Interviewer: The target is an L,D-transpeptidase from a Clostridia bacterium.

Target sequence: MSRVVIQLSKAQLRIEKEDGTSLVFPVGVGRPDSPTRTGTFEIIGKETGVKRSAGTRTIYISMYGKICGIFGTAQARAVGRPTTRGCIAMLNKDIEVIYDMVDVGDMVEIIP

Starting minibinder: SPEEEEIERELRRLERENQELLRRIIREFREENGEEEGGDGKDEGDFFEIELTEEQEQRLRRMRREIKRMRREMRRRARAAQQ

Folding the sequences together gives this model.
Amino acid sequence: MSRVVIQLSKAQLRIEKEDGTSLVFPVGVGRPDSPTRTGTFEIIGKETGVKRSAGTRTIYISMYGKICGIFGTAQARAVGRPTTRGCIAMLNKDIEVIYDMVDVGDMVEIIP
Amino acid sequence: SPEEEEIERELRRLERENQELLRRIIREFREENGEEEGGDGKDEGDFFEIELTEEQEQRLRRMRREIKRMRREMRRRARAAQQ
């Protein structure tokens, strides 16, 4: 239903609603020495309330035989720049918005 | 309707099964690879990629197909009920 596009060069996630409107959020992307993979990937699960973590939500995606996450963070410095080991960081308030807009089987496109 | 409620219950059951399968896969990977550790151990909340076996990937894919099938059925019945 919703379409998710992550543009690495802008460190941004865009999500398009069914009515054609979109929301844009800053994200943390992979560092230059551990870059985020590009492609179109499927959401395989999502989870709330990860214990002993400041992240409030995780959205799991399948990437080339691996699980990677779009994961919540409390650290504002972690988003809008290349800060991660390759997965995607979002502010907790932002991932809480998109969490309810996506589901298992939806696609995430990651472009340069 | 009673039929729509049953489909919703089955969909929720499948979603719970998918979630439990996913949690088990992640737990087993982390146990086999020891404590979770970032590159420097100080990347709070950073996510480590978890490797899937072909069997695990196939099982997750089967779960997704079934969930998508049930959602299509629920939408189909909802449209029919509007007529």
């Amino acid at each position: 239903m919703s379409r998710v596009v992550i543009q690495l060069s802008k460190a941004q996630l865009r999500i398009e609603k069914e009515d054609g409107t979109s929301l844009v959020f800053p994200v943390g992307v992979g560092r230059p020495d551990s870059p985020t993979r590009t492609g179109t990937f499927e959401i395989i699960g999502k989870e709330t309330g990860v214990k002993r973590s400041a992240g409030t939500r995780t959205i799991y995606i399948s990437m080339y035989g691996k699980i990677c996450g779009i994961f919540g963070t409390a650290q504002a410095r972690a988003v809008g720049r290349p800060t991660t080991r390759g997965c995607i960081a979002m502010l907790n308030k932002d991932i809480e918005v998109i969490y309810d807009m996506v589901d298992v089987g939806d696609m995430v496109e990651i472009i340069p | 309707s009673p039929e729509e409620e049953e489909i919703e219950r089955e969909l929720r059951r499948l979603e719970r099964e998918n979630q439990e399968l996913l949690r088990r896969i992640i737990r087993e990977f982390r146990e086999e690879n020891g404590e979770e550790e970032g590159g420097d151990g100080k990347d709070e909340g950073d996510f480590f990629e978890i490797e899937l076996t072909e069997e695990q990937e196939q099982r997750l894919r089967r779960m997704r197909r079934e969930i998508k099938r049930m959602r299509r059925e629920m939408r189909r019945r909802a449209r029919a009920a509007q007529q």

Designer: Every structure here is computed, and every verdict on binding is a prediction from the modeled interface, not a measurement.

Interviewer: Any binding penalty from the binder mutations G39->P, L60->Y, I67->A and R75->M?

Designer: Yes, a large predicted penalty. Y60 in the second helix settles against target I44, but the pose shifts. In the first helix, N18 loses its hydrogen bond to that residue's backbone, and L22 leaves target G45 and Y60. The bulkier tyrosine may be displacing them.

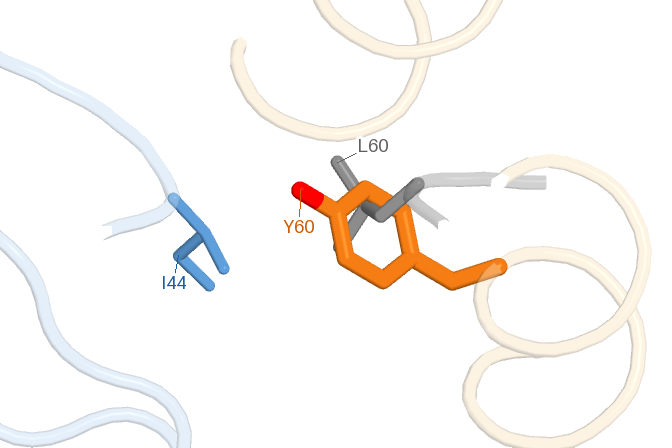
L60->Y beside target I44, with the old side chain gray, the new orange and target residues blue. Here and below, any dashes link polar atoms that lie close in one sampled model; some don't hold up in repeat predictions, and the text doesn't count them.

Interviewer: Characterise the effect of N18->T, R23->P, E49->W and K68->N.

Designer: Very unfavourable in the prediction, with no reliable pose. The original residues supply a hydrogen bond to target I44 and salt bridges to target E47, R37 and E42. Removing those charges while putting proline in a helix plausibly undoes the fit.

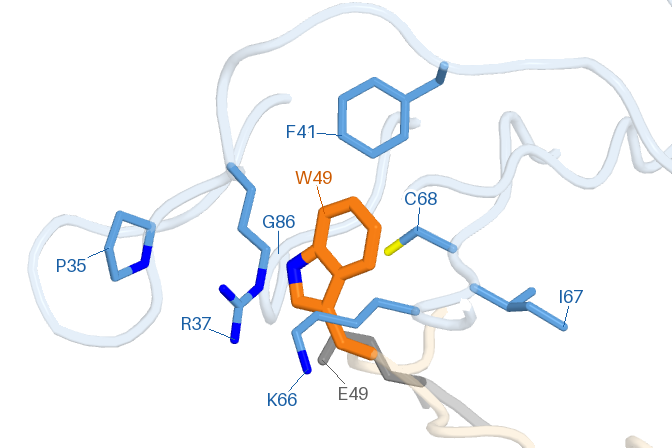
E49->W near target R37, K66 and C68.

Interviewer: Say whether E44->N, L52->Q, R64->M and I67->V raise binding.

Designer: They don't; predicted binding falls sharply. Polar Q52 in the loop keeps the backbone bond to target G65 but packs less than leucine did. M64 gives up the salt bridge to target E42 and contact with target V104. Blame can't be assigned to one mutation.

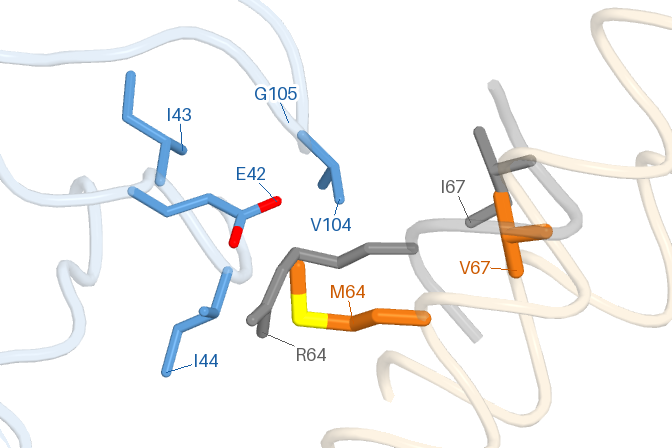
R64->M and I67->V near target E42, I44 and V104.

Interviewer: What happens if we go with Q19->M, E44->Q, F48->G and R64->V?

Designer: Predicted binding improves, and this becomes the baseline. M19 trades a hydrogen bond to the target K46 backbone for packing across target G45, K46, E47 and Y60. V64 stays against target I44 and V104, so arginine's salt bridge looks dispensable. Q44 meets target R52, while G48 gives up packing on target R85. Nonpolar helix contacts may explain the gain.

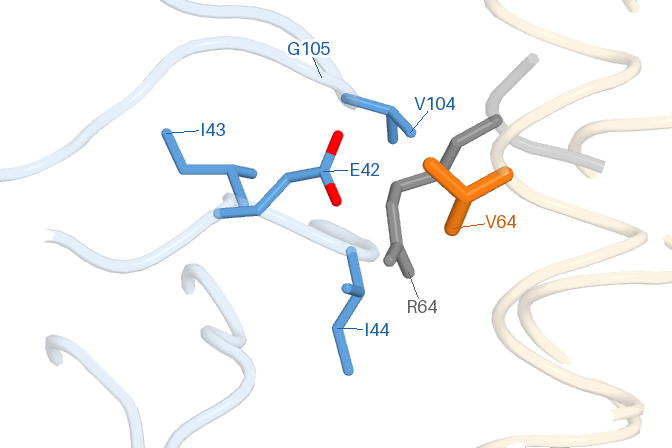
R64->V near target E42, I44 and V104.

Interviewer: Any penalty from R23->A, I25->V, E57->S and I67->M?

Designer: A large one is predicted. Alanine removes the first helix's salt bridge to target E47, while the other mutated positions keep similar contacts, including M67 with target V104. That makes R23 the likeliest cause.

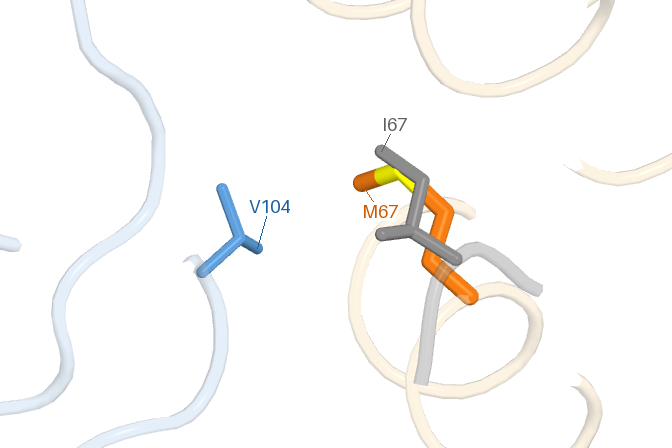
I67->M beside target V104.

Interviewer: Characterise L52->V, V64->I, K68->R and R71->L.

Designer: Unfavourable: modeled binding suffers. I64 and R68 preserve their contacts, but the shorter V52 no longer packs against target K66. L71, in the second helix, can make neither arginine's salt bridge to target D103 nor its hydrogen bond to the target V104 backbone.

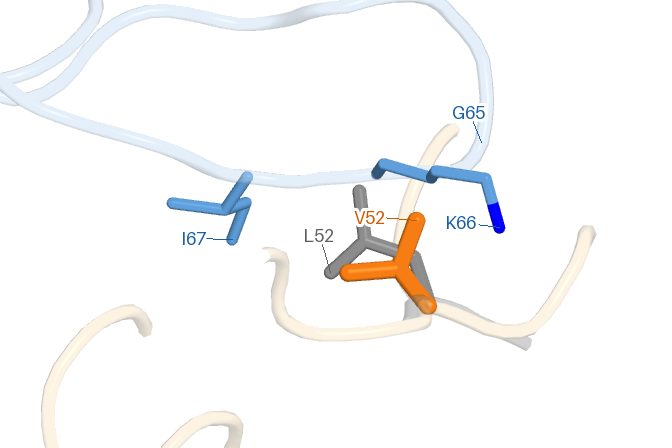
L52->V beside target G65, K66 and I67.

Interviewer: Do E6->A, D43->A, R71->K and A78->R raise binding?

Designer: They don't; the prediction is flat. K71 loses the bond to target V104 but still pairs with target D103, suggesting that charge matters most there. A43 drops a hydrogen bond to target S53 at no evident cost, and positions 6 and 78 make no lasting contact.

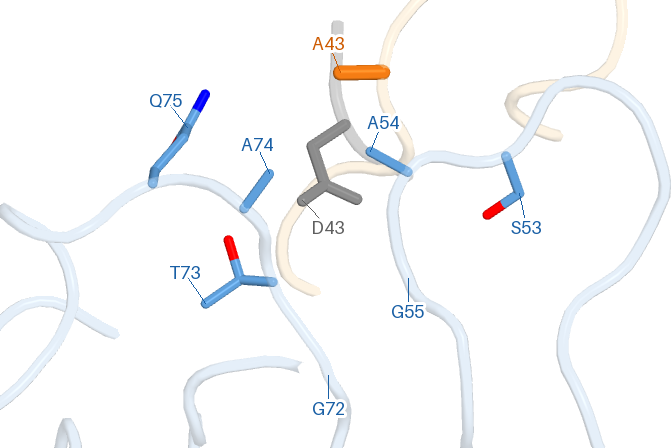
D43->A near target S53 and A54.

Interviewer: What happens with G38->D, D43->E, Q44->E and Q82->A?

Designer: Predicted binding is roughly unchanged. D38 gains a salt bridge to target R52, while position 43 loses its bond to target S53 and position 44 its packing on target R52. These loop exchanges may cancel, or simply matter little.

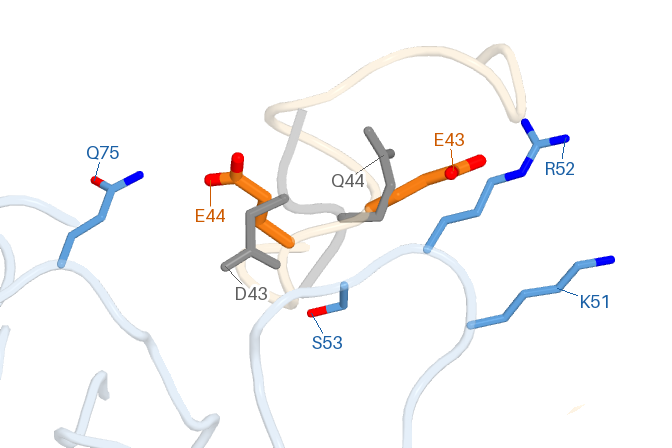
D43->E and Q44->E near target R52 and S53, with the old binder overlaid on the new pose.

Interviewer: Any penalty from D43->Y, Q44->E, L60->V and V64->I?

Designer: None predicted, and no bonus either. Y43 leaves target S53 to lie against target Q75, R77, A78 and T83. E44 hydrogen-bonds to target A54 and Q75, and V60 and I64 both rest on target I44. The contacts don't explain why these additions bring nothing.

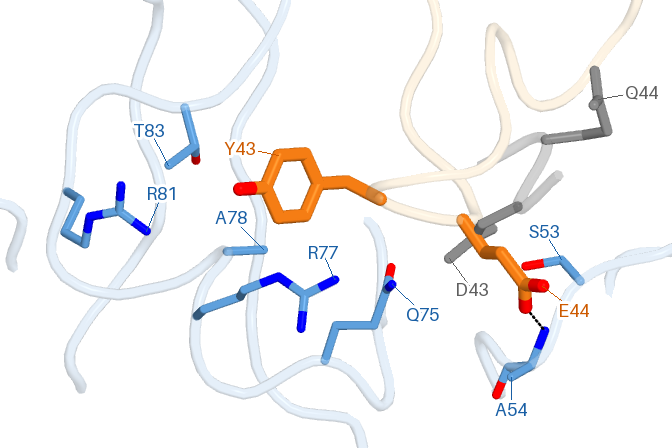
D43->Y and Q44->E near target A54, Q75 and A78, with the old binder overlaid on the new pose.

Interviewer: Characterise K42->A, D46->L, E51->Q and R71->D.

Designer: Unfavourable: binding is expected to suffer. L46 loses the loop's hydrogen bonds to target R85, and Q51 swaps a salt bridge to target K66 for hydrogen bonds. D71 loses contact altogether, as one might expect of an acid replacing the partner of target D103.

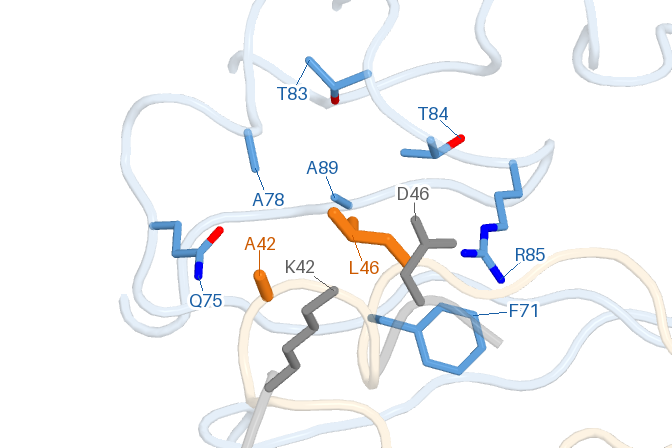
D46->L and K42->A near target Q75, T84 and R85.

Interviewer: Say whether E15->Y, G48->M, E49->P and E51->T raise binding.

Designer: They do in the prediction, giving a new baseline. Y15 packs against and hydrogen-bonds to target D103, where glutamate offered a like charge. M48 restores packing on target R85, and P49 sits against target C68, R85 and C87, perhaps stiffening the loop. The gain is the group's, and comes despite losing salt bridges from positions 49 and 51 to target R37 and K66.

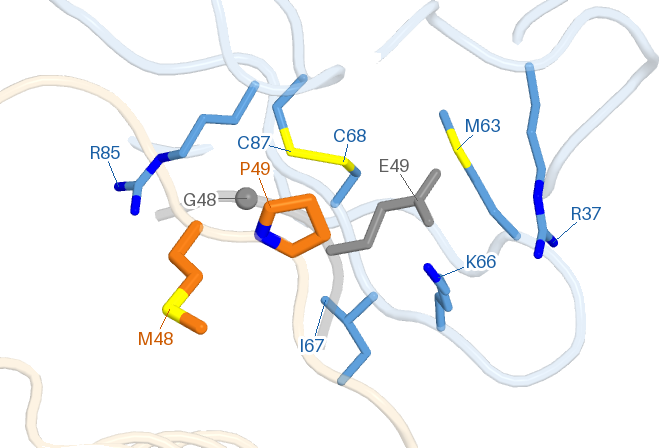
E49->P and G48->M near target C68, R85 and C87.

Interviewer: What happens with Y15->Q, F47->V, L52->F and L60->F?

Designer: Predicted binding gets much weaker. The loop's F47 spans target T58, Y60, C68, G69, F71 and C87, whereas valine reaches only F71 and C87. Q15 lets go of target D103. F52 keeps leucine's contacts and F60 meets target I44, so the lost aromatic rings are plausible causes.

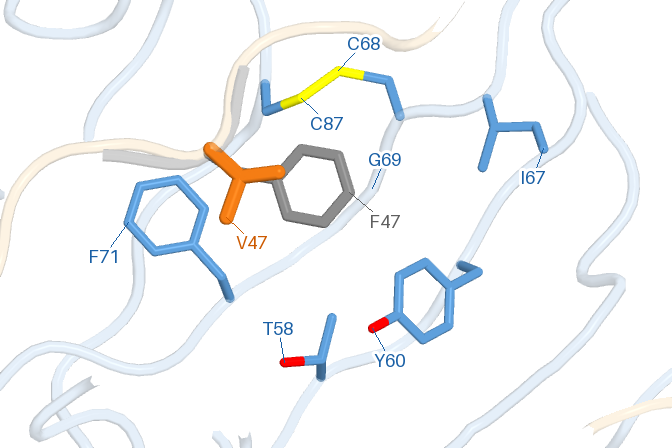
F47->V near target Y60, F71 and C87.

Interviewer: Any penalty from K42->W, F47->A, I50->A and L60->F?

Designer: Yes, a predicted penalty. A47 largely vacates phenylalanine's site, and A50 keeps its backbone pairing with target I67 but loses the side-chain packing. New contacts from W42 to target A78 and F60 to target I44 apparently can't compensate.

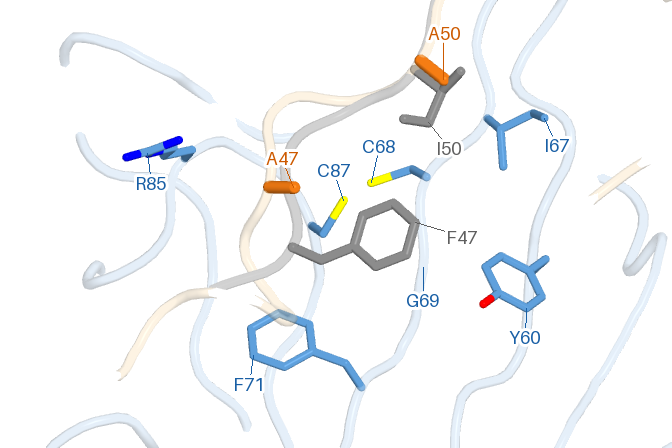
F47->A and I50->A near target Y60, I67 and F71.

Interviewer: Characterise M19->F, E37->S, F47->L and E57->D.

Designer: Unfavourable: computed binding drops. Leucine covers much of the ring's site but misses target T58 and C68. Rigid F19 retains target E47 but loses G45 and Y60, which flexible methionine reached. R23's salt bridge to target E47 also disappears, so several losses may contribute.

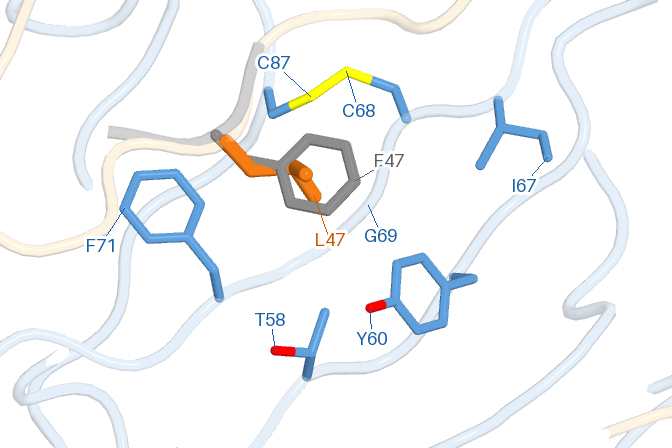
F47->L near target T58, Y60, C68 and F71.

Interviewer: Do G38->S, K42->Q, D43->N and L52->I raise binding?

Designer: They don't; modeled binding is flat. I52 loses target K66 but retains the backbone bond to target G65 and packing on target I67, which appears sufficient. The other mutated loop residues had little contact to lose.

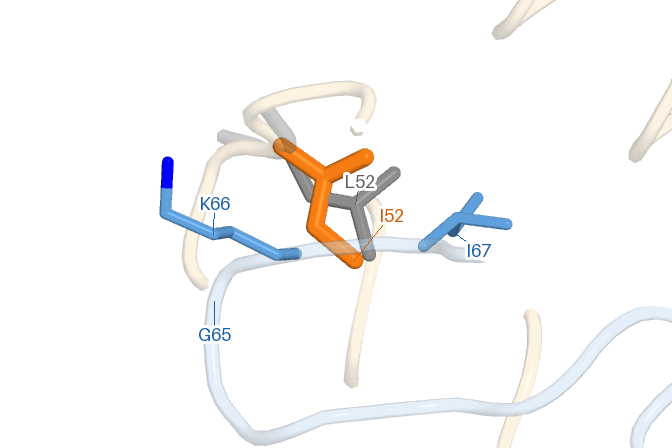
L52->I beside target G65, K66 and I67.

Interviewer: What happens with E37->Q, D43->L, E57->D and R71->E?

Designer: Predicted binding gets weaker. L43 finds target F71, Q75 and A78, but E71 replaces a salt bridge with a like charge beside target D103, probably repelling it. Y15 stops packing there too, and D57 loses the hydrogen bond to the target G65 backbone.

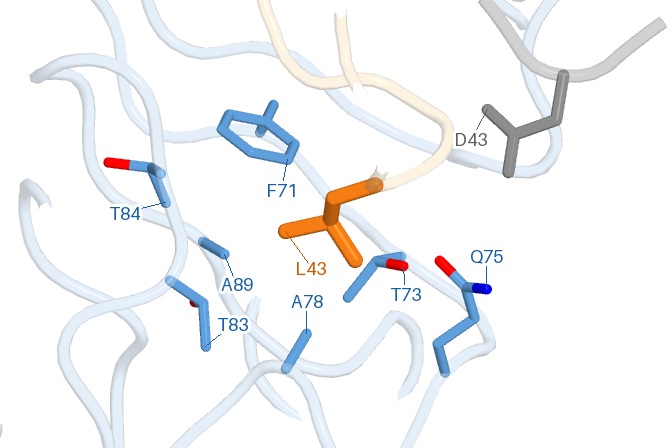
D43->L near target F71, Q75 and A78, with the old binder overlaid on the new pose.

Interviewer: Any penalty from K42->A, D46->E, F47->D and L52->M?

Designer: None predicted, nor any bonus. D47 gives up most of the ring's packing but forms a salt bridge to target R85 and backbone bonds to target R85, G86 and C87. E46 moves from target R31 and R85 to S53 and F71, while M52 keeps leucine's contacts. This polar arrangement seems to compensate for the missing phenylalanine.

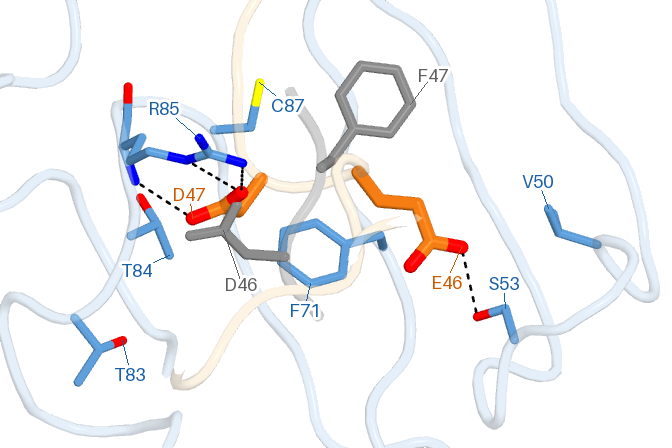
F47->D and D46->E near target S53, F71 and R85.

Interviewer: Characterise E35->I, K42->A, D43->A and E57->Q.

Designer: Neutral: predicted binding is about the same. I35 loses a salt bridge to target R85, A43 leaves target A54, and Q57 packs on target G65 instead of hydrogen-bonding to it. Those contacts appear expendable.

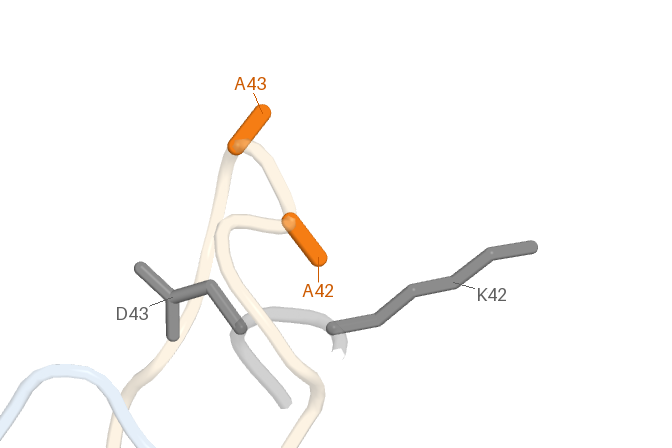
D43->A and K42->A, with the old binder overlaid on the new pose and no target residue near enough to draw.

Interviewer: Which design comes out best?

Designer: The standing baseline, which carries E15->Y, Q19->M, E44->Q, F48->M (by way of glycine), E49->P, E51->T and R64->V. It is predicted to bind better than the start, with a confidently modeled interface.

Final sequence: SPEEEEIERELRRLYRENMELLRRIIREFREENGEEEGGDGKDQGDFMPITLTEEQEQRLRRMVREIKRMRREMRRRARAAQQ

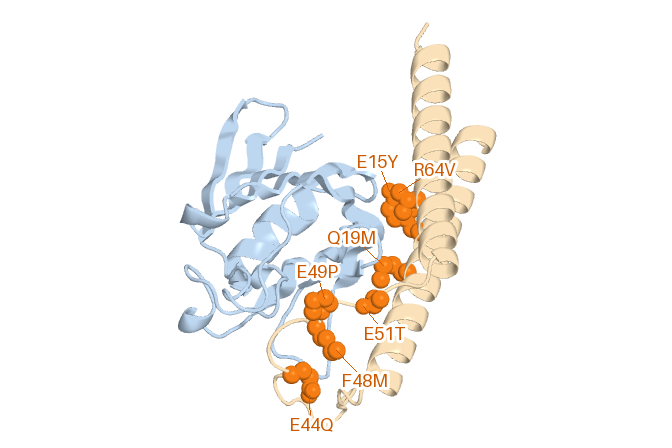
The final complex, target pale blue and binder pale orange, with side chains that differ from the start as orange spheres.

Interviewer: What does this target want from a binder?

Designer: Mutations came in groups, so individual roles are inferred. The predictions favor nonpolar helix residues, M19, L22 and V64, over the target strands around I44 and Y60. They also favor R23 facing target E47, with Y15 and a positive residue at 71 facing target D103.

In the loop, they favor F47 against target Y60 and F71, with M48 and P49 by target R85. I50 and L52 pair backbone to backbone with target I67 and G65, and position 52 also accepts isoleucine or methionine.

Avoid acids facing target D103, removing R23, and smaller nonpolar residues at 47, although aspartate there can hold its own through different contacts. Extra contacts from loop positions 38 to 43 bring no predicted gain.